# Substitutions in a minibinder against an anti-sigma factor antagonist

The target was an anti-sigma factor antagonist from Planctomycetaceae.

Target sequence: MIHFHTYHLDGSDDVLIVELAGRLDTDSAETFFKRLDEEIENGHVKLVFDCHKLEHVSSLGFGMMIRGHSRVQKVDGAVRFARLEGIIAEAFQVVGFHKLFDNYESVEAAVASVA

Starting binder sequence: MKAMMEFLEVLLEKSDKYGKETFRRLFNIFASVVDEAGFSASDEEFERLLEKAAEGDPAFRELFEEFKRRRAQ

The two are predicted to dock like this:
């Protein structure tokens, strides 16, 4: 399924890193969105999704990323992606997500972009 | 979600036609439709929400008409 690990880098307490591991698909899309919505309600409006361990994203998974983008934009927040690699990076490119979202080679670079 | 991905494809294919500001505005309109539709919307309900959004923006309407044309094929 999908697993989350959240943390902050030293000195960047206003940016929440959300490490995604596993599969973002029909079975996990609601869980992902509920977690994102909870983080926004708790005041975390600058988010970095670390995709190093992300193995699969279905069309519904992409829909949840788009929906999350809308929620964050409504509160003048920011979403960045880090470490999109391998077949997930290829999937993002095929669907054109690289035109929609900023992706960074490291979590540190993504955090710096929203400072 | 088939209709959602199909509309996204139309938007992205037209990306070179628009400047950055216009593209971002159109994507934000689309993203709001995706958010309003949620997990449970049928393709028909999603299309209705797209059509409603198209009433408010001429460029978005152009995208919606192209999307409709492709689905008719």
């Amino acid at each position: 399924m999908i697993h989350f690990h959240t943390y902050h880098l030293d000195g960047s307490d206003d940016v929440l890193i959300v490490e995604l591991a596993g599969r973002l698909d029909t079975d996990s899309a609601e869980t992902f969105f509920k977690r994102l919505d909870e983080e926004i309600e708790n005041g975390h409006v600058k988010l970095v999704f670390d995709c190093h361990k992300l193995e699969h994203v279905s069309s519904l998974g992409f829909g949840m990323m788009i929906r999350g983008h809308s929620r964050v934009q409504k509160v003048d927040g920011a979403v960045r992606f880090a470490r999109l690699e391998g077949i997930i990076a290829e999937a993002f490119q095929v669907v054109g997500f690289h035109k929609l979202f900023d992706n960074y080679e490291s979590v540190e670079a993504a955090v710096a972009s929203v400072a | 979600m088939k209709a959602m991905m199909e509309f996204l494809e139309v938007l992205l294919e037209k990306s070179d036609k628009y400047g950055k500001e216009t593209f971002r505005r159109l994507f934000n309109i689309f993203a709001s439709v995706v958010d309003e539709a949620g997990f449970s919307a049928s393709d028909e309900e999603f299309e209705r929400l797209l059509e409603k959004a198209a009433e408010g923006d001429p460029a978005f309407r152009e995208l919606f008409e192209e999307f409709k044309r492709r689905r008719a094929q």

All structures and binding effects described here were inferred by computation, and none was observed in an experiment.

1. The first round changed M to Y at position 1 and A to G at position 31 of the binder, and predicted affinity was lower. Neither the starting design nor this variant could be placed reliably on the target, so there were no contacts to compare. Position 1 lay at the chain's tip and position 31 in the second helix, where glycine's flexibility is generally unfavorable. The starting design remained the template, the best design so far on which the next round was built.

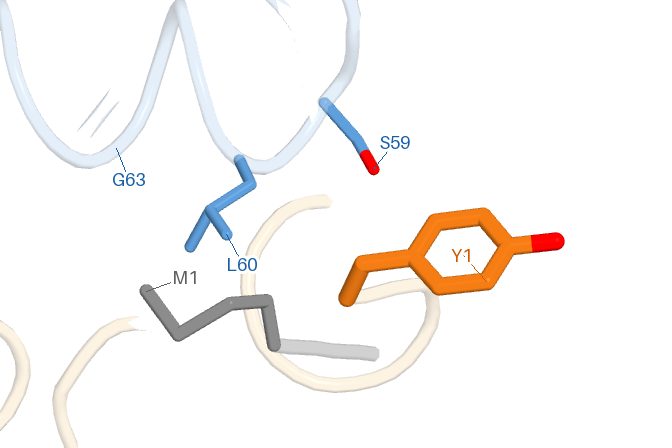
M to Y at binder position 1 is shown near target S59, L60 and G63, with the old side chain gray, the new one orange and target residues blue. Each close-up shows one of several predicted models, with close polar atoms joined by dashes; the text counts only contacts that most of the models share.

2. With S to R at position 15, in the binder's first helix, computed binding went down. A small polar side chain had given way to a long, positively charged one. The binder's placement was still uncertain, so no particular contact could account for the decline, and the substitution was dropped.

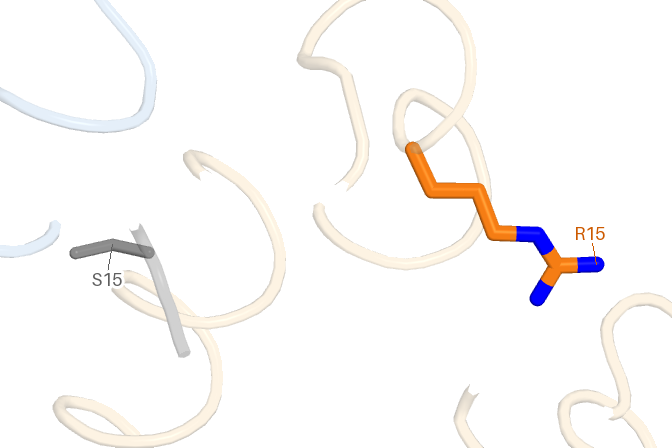
S to R at binder position 15 is shown with the old binder laid onto the new pose and no target residue near enough to draw.

3. This round combined L to M at position 8 with S to N at position 40, and the modelled interface improved greatly. The binder now took up a well-defined position. Its M8, in the first helix, lay against target F97 and L100, while its N40, in a loop, made no lasting contact. Methionine is hydrophobic like leucine but unbranched and more flexible, which may have helped it fit these nonpolar residues. Neither substitution was tested alone, however, so the gain belonged to the pair. Both entered the template.

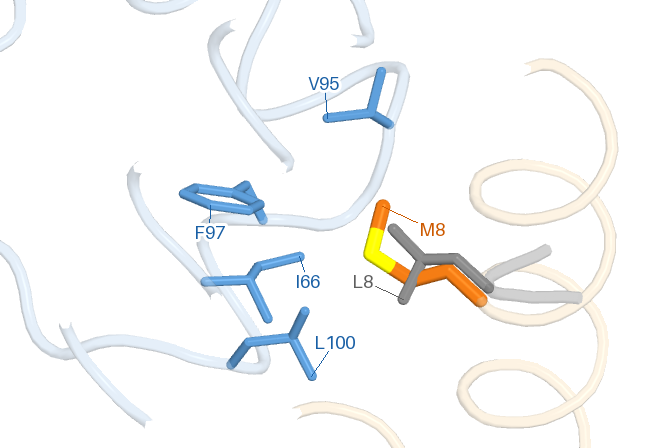
L to M at binder position 8 is shown with target I66, V95, F97 and L100.

4. The variant with F to E at position 39 and K to R at position 52 was predicted to bind far more weakly. Binder F39 had reached from a loop to rest on target A29, E30 and M64. Glutamate gave up that packing and formed a salt bridge with target R67, while position 52, in the third helix, stayed out of steady contact. Elsewhere, binder F27 and V34 gained contacts with target I66 and R67, and binder A31 left target S70. A plausible reading was that an exposed charge pair could not repay the loss of a buried ring. The template was unchanged.

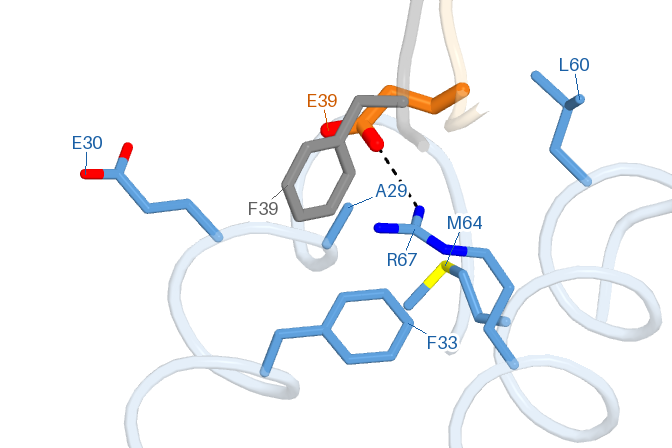
F to E at binder position 39 is shown with target A29, E30, F33, L60, M64 and R67.

5. After A to L at position 31 and F to L at position 39, predicted affinity was much lower. The binder lost its defined placement altogether. In the template, its A31 sat against target S70, where a larger side chain might not have fitted, and its F39 offered a broad, flat surface that leucine could not reproduce. Either change could have been responsible, and neither was kept.

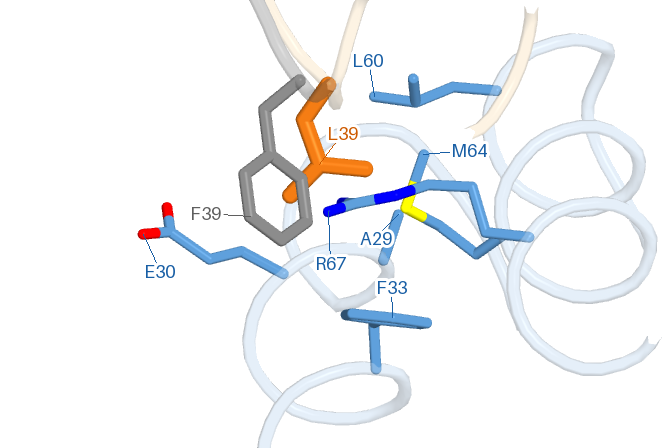
F to L at binder position 39 is shown near target A29, E30, F33, L60, M64 and R67, with the variant laid onto the earlier design's pose.

6. A single substitution, L to F at position 12, made the design superior by the score. In the binder's first helix, L12 had touched target G96, K99 and L100. F12 lay on G96, F97 and K99 and added a backbone hydrogen bond with K99. Glycine has no side chain, so G96 probably left room for a flat ring to settle beside the aromatic F97. Binder M8 lost target L100, but binder R24, F27 and D35 gained packing on target L100, I66 and R67, respectively, suggesting that the second helix had settled too. F12 joined M8 and N40 in the template.

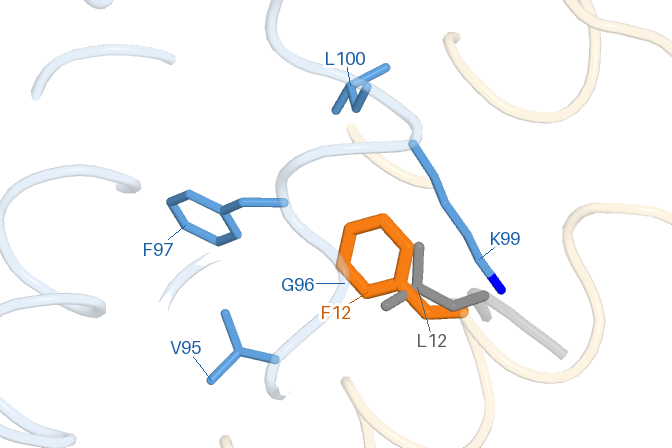
L to F at binder position 12 is shown with target V95, G96, F97, K99 and L100.

7. Computed binding fell sharply with M to Q at position 8. Binder M8 had rested on target F97, whereas the glutamine variant had no dependable placement. The two side chains are similar in length, but glutamine ends in an amide that is costly to bury without hydrogen-bond partners. The site therefore seemed to need a nonpolar side chain, although the earlier leucine suggested that this alone was not enough. The template kept M8.

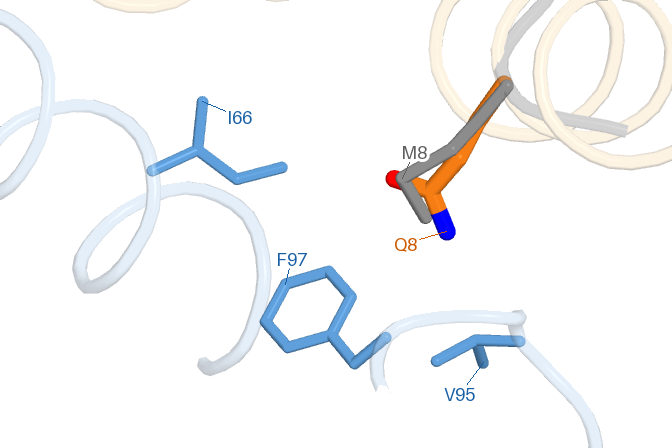
M to Q at binder position 8 is shown near target I66, V95 and F97, with the variant laid onto the earlier design's pose.

8. Pairing F to R at position 12 with N to D at position 28 caused the modelled interface to deteriorate markedly. Binder R12 still touched target G96 and hydrogen-bonded to the backbone of V94, but it lost F97 and K99. In the binder's second helix, D28 preserved asparagine's hydrogen bond to target H69 but not its packing on Q73. Binder M8 picked up target I66 and V95, while binder R24, A31 and D35 all lost packing. The new hydrogen bond was probably a poor exchange for the ring, though D28 may have shared the blame. The pair was discarded.

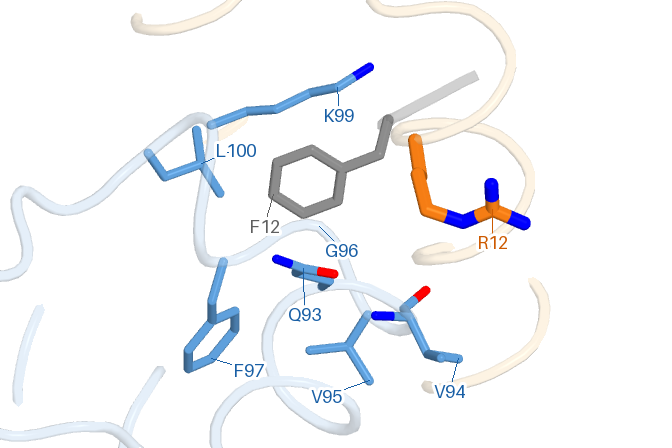
F to R at binder position 12 is shown with target Q93, V94, V95, G96, F97, K99 and L100.

9. The next variant carried F to L at position 12 and S to K at position 15, and it was far inferior by the score. Binder L12 touched target G96 and L100, without the ring's contacts to F97 and K99. Binder S15 had only grazed target K99, and K15 formed a hydrogen bond to that residue's backbone. This bond did not rescue a design that had undone the gain of round 6 and brought a positive charge close to a target lysine. The template stood.

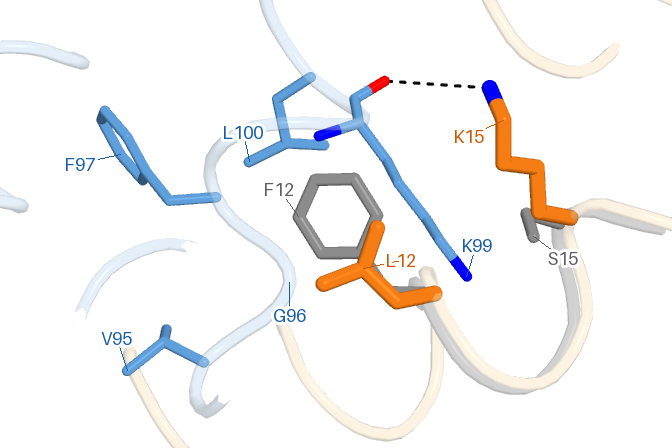
F to L at binder position 12 and S to K at position 15 are shown with target V95, G96, F97, K99 and L100.

10. When F to L at position 12 was combined with K to M at position 68, the design was predicted to bind more weakly. Binder L12 returned to target G96, K99 and L100, losing F97 and the backbone hydrogen bond. Binder M8 regained target L100, while binder R24 and F27 let go of target L100 and I66. Position 68, in the fourth helix, had no stable contact in either form. This was close to round 6 in reverse, so the missing ring was the likeliest cause. Neither substitution was retained.

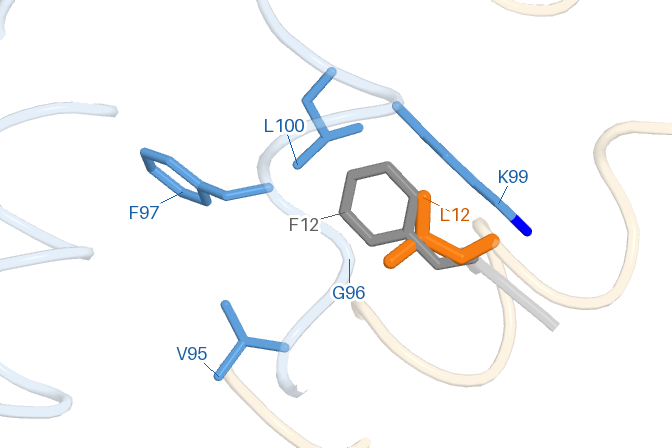
F to L at binder position 12 is shown with target V95, G96, F97, K99 and L100.

11. Two substitutions in the second helix, N to T at position 28 and S to D at position 32, sent computed binding steeply down. Binder T28 lost both the hydrogen bond to target H69 and the packing on Q73. Binder D32, replacing a serine that had scarcely reached the target, gained a hydrogen bond to S70 and a salt bridge with K74. Binder F30 also met target I66, but binder F12 left target F97, and binder F23 and R24 left target L100. The new polar contacts may have come at the price of moving the binder off its hydrophobic patch. The template was left as it was.

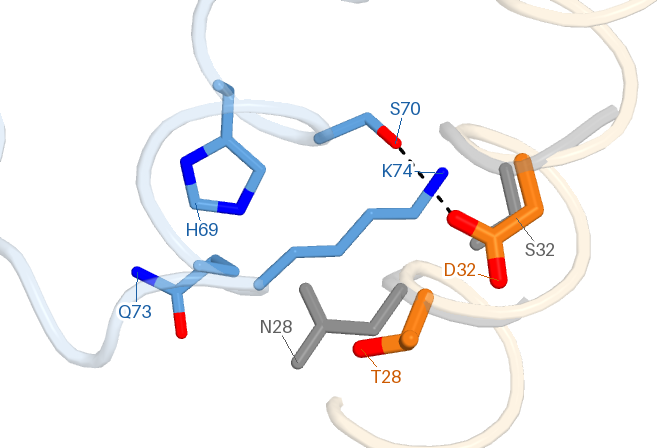
S to D at binder position 32 and N to T at position 28 are shown with target H69, S70, Q73 and K74.

12. Predicted affinity was much lower for F to L at position 12 together with K to E at position 20. Of the target's residues, binder L12 touched only G96 and L100. Binder M8 also lost target F97, and binder R24 lost target L100. Position 20, in the second helix, made no persistent contact with either charge. The drop exceeded that of round 10, hinting that the charge reversal carried its own cost, but no direct contact explained it. The variant was set aside.

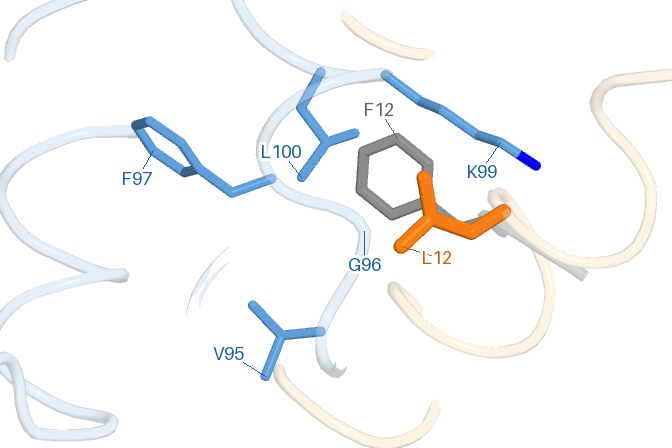
F to L at binder position 12 is shown among target V95, G96, F97, K99 and L100.

13. On its own, S to K at position 15 made the modelled interface deteriorate severely. Binder S15 had sat at the fringe of the interface, just reaching target K99, yet with lysine the binder could no longer be placed with confidence. Arginine in round 2 and lysine in round 9 had also accompanied declines. Crowding or repulsion near target K99 would fit these results, though neither was demonstrated. Serine stayed in the template.

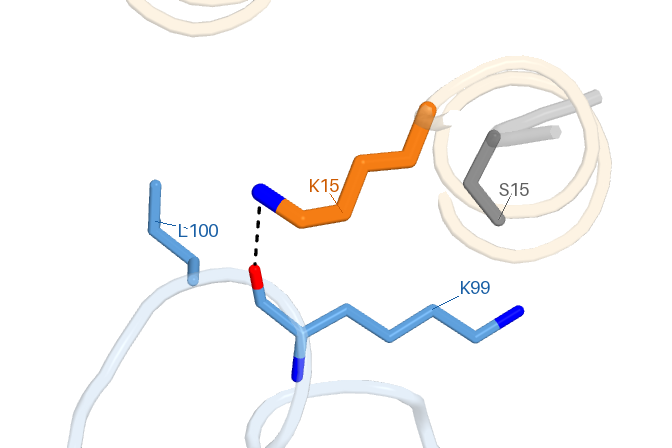
S to K at binder position 15 is shown with target K99 and L100.

14. A design with F to W at position 23 and F to I at position 39 was predicted to bind much more weakly. In the binder's second helix, F23 had lain on target L100, whereas W23 merely brushed K99. Binder I39 reached the same target residues as F39 had, namely A29, E30, L60 and M64. Binder R24, F27 and D35 lost packing on target L100, F101 and R67, respectively. The bulky tryptophan may have displaced the helix, but isoleucine could also have contributed, since touching the same residues need not mean covering them equally well. Both phenylalanines were kept.

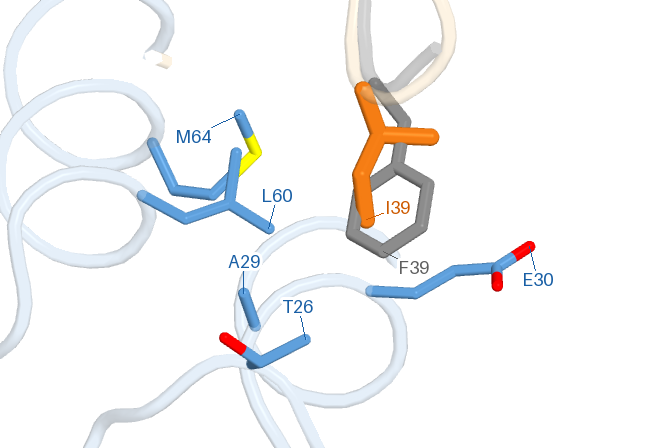
F to I at binder position 39 is shown with target T26, A29, E30, L60 and M64.

15. Changing D to E at position 35 and F to I at position 39 left the design greatly inferior by the score. Binder D35, in the second helix, had packed and formed salt bridges with target R67 and R71. The longer E35 still touched both, but its salt bridge moved to target K74, and it made a hydrogen bond to S70 and a backbone hydrogen bond with R67. Binder I39 held only target E30, and binder R24 lost target L100. Aspartate's shorter reach may have suited the arginines better, although the reduced packing at position 39 was an equally plausible cause. The template did not change.

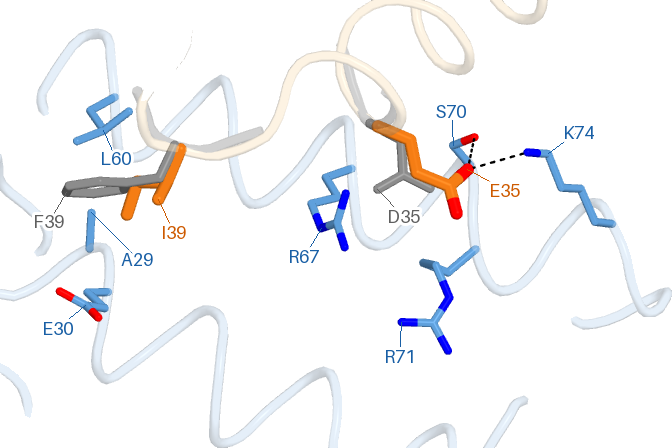
D to E at binder position 35 and F to I at position 39 are shown with target A29, E30, L60, R67, S70, R71 and K74.

16. With D to G at position 16, computed binding dropped a long way. Neither residue made steady contact with the target, yet binder F12 lost target F97 and binder R24 lost target L100. The effect was presumably indirect: glycine may have loosened the first helix, which carried M8 and F12, or the lost negative charge may have mattered. D16 was retained.

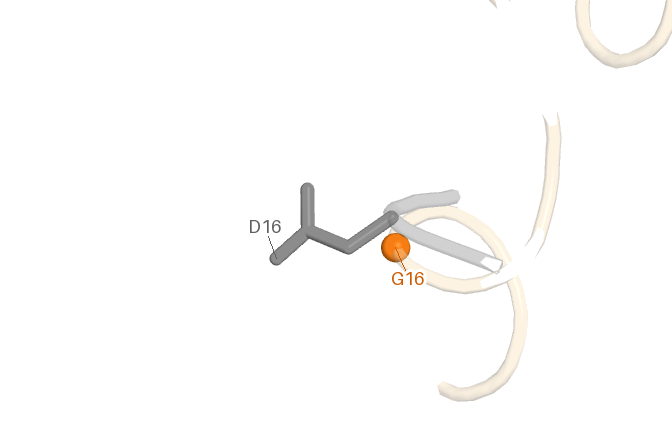
D to G at binder position 16 is shown, with no target residue close enough to appear.

17. The combination of F to L at position 27 and F to E at position 39 gave a far lower predicted affinity. No reliable binding arrangement remained. In the template, binder F27 spanned target I66, H69, L100 and F101 from the second helix, while binder F39 covered target A29, E30, L60 and M64. Shrinking one ring and replacing the other with a charge probably weakened two anchors at once, though their shares could not be separated. Both substitutions were rejected.

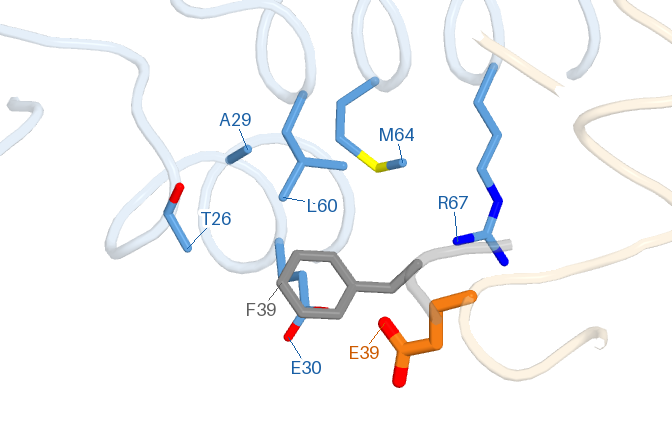
F to E at binder position 39 is shown with target T26, A29, E30, L60, M64 and R67.

18. For M to F at position 5 with D to T at position 35, the modelled interface deteriorated heavily. The variant had no well-defined position on the target. Binder M5, in the first helix, had fitted against target S59 and V95, where a rigid ring may have been harder to accommodate. Threonine lacked the charge that had paired binder D35 with target R67 and R71, and it is also a poor helix former. Either substitution could have accounted for the loss, and neither was adopted.

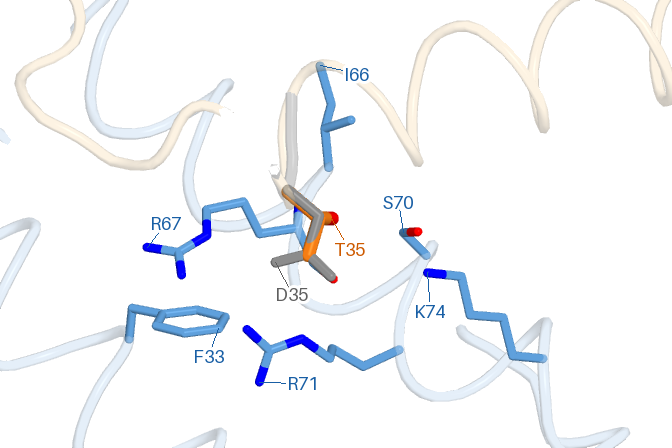
D to T at binder position 35 is shown near target F33, I66, R67, S70, R71 and K74, with the variant laid onto the earlier design's pose.

The best design overall was the template from round 6, carrying L to M at position 8, L to F at position 12 and S to N at position 40. It was far superior to the start by the score, and its interface was predicted with confidence.

Final binder sequence: MKAMMEFMEVLFEKSDKYGKETFRRLFNIFASVVDEAGFNASDEEFERLLEKAAEGDPAFRELFEEFKRRRAQ

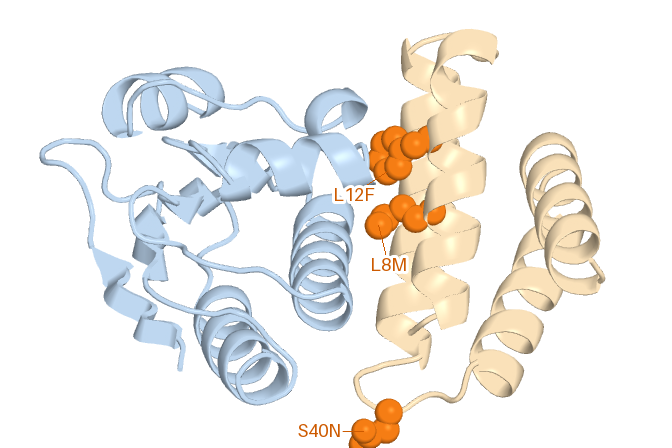
The whole final complex is shown with the target pale blue, the binder pale orange and the side chains that differ from the start as orange spheres.

The predictions favored a binder that covered the target's hydrophobic surface with its first two helices and the loop after them. In the first helix, they favored flexible, nonpolar methionine at position 8 against target F97, and an aromatic ring at position 12 over target G96, F97 and K99. These preferences had the most direct support, each from a single substitution. Binder M1, M4 and M5 extended the surface across target L60, G63, S59 and V95.

The evidence for the other contacts came from paired substitutions or from the model alone. It favored phenylalanine at binder position 23 on target L100, at position 27 among target I66, H69, L100 and F101, and at position 39 on target A29, E30, L60 and M64. Binder R24 also rested on target L100, the small A31 on target S70, and V34 on target G63 and I66. The favored polar residues were asparagine at position 28, hydrogen-bonded to target H69, and aspartate at position 35, paired with target R67 and R71.

The predictions disfavored a polar side chain at binder position 8, a long positive one at position 15, glycine at position 16, and replacement of the interface phenylalanines. Above all, they favored preserving the nonpolar packing, since every variant that gave some of it up for a new salt bridge or side-chain hydrogen bond was predicted to bind more weakly.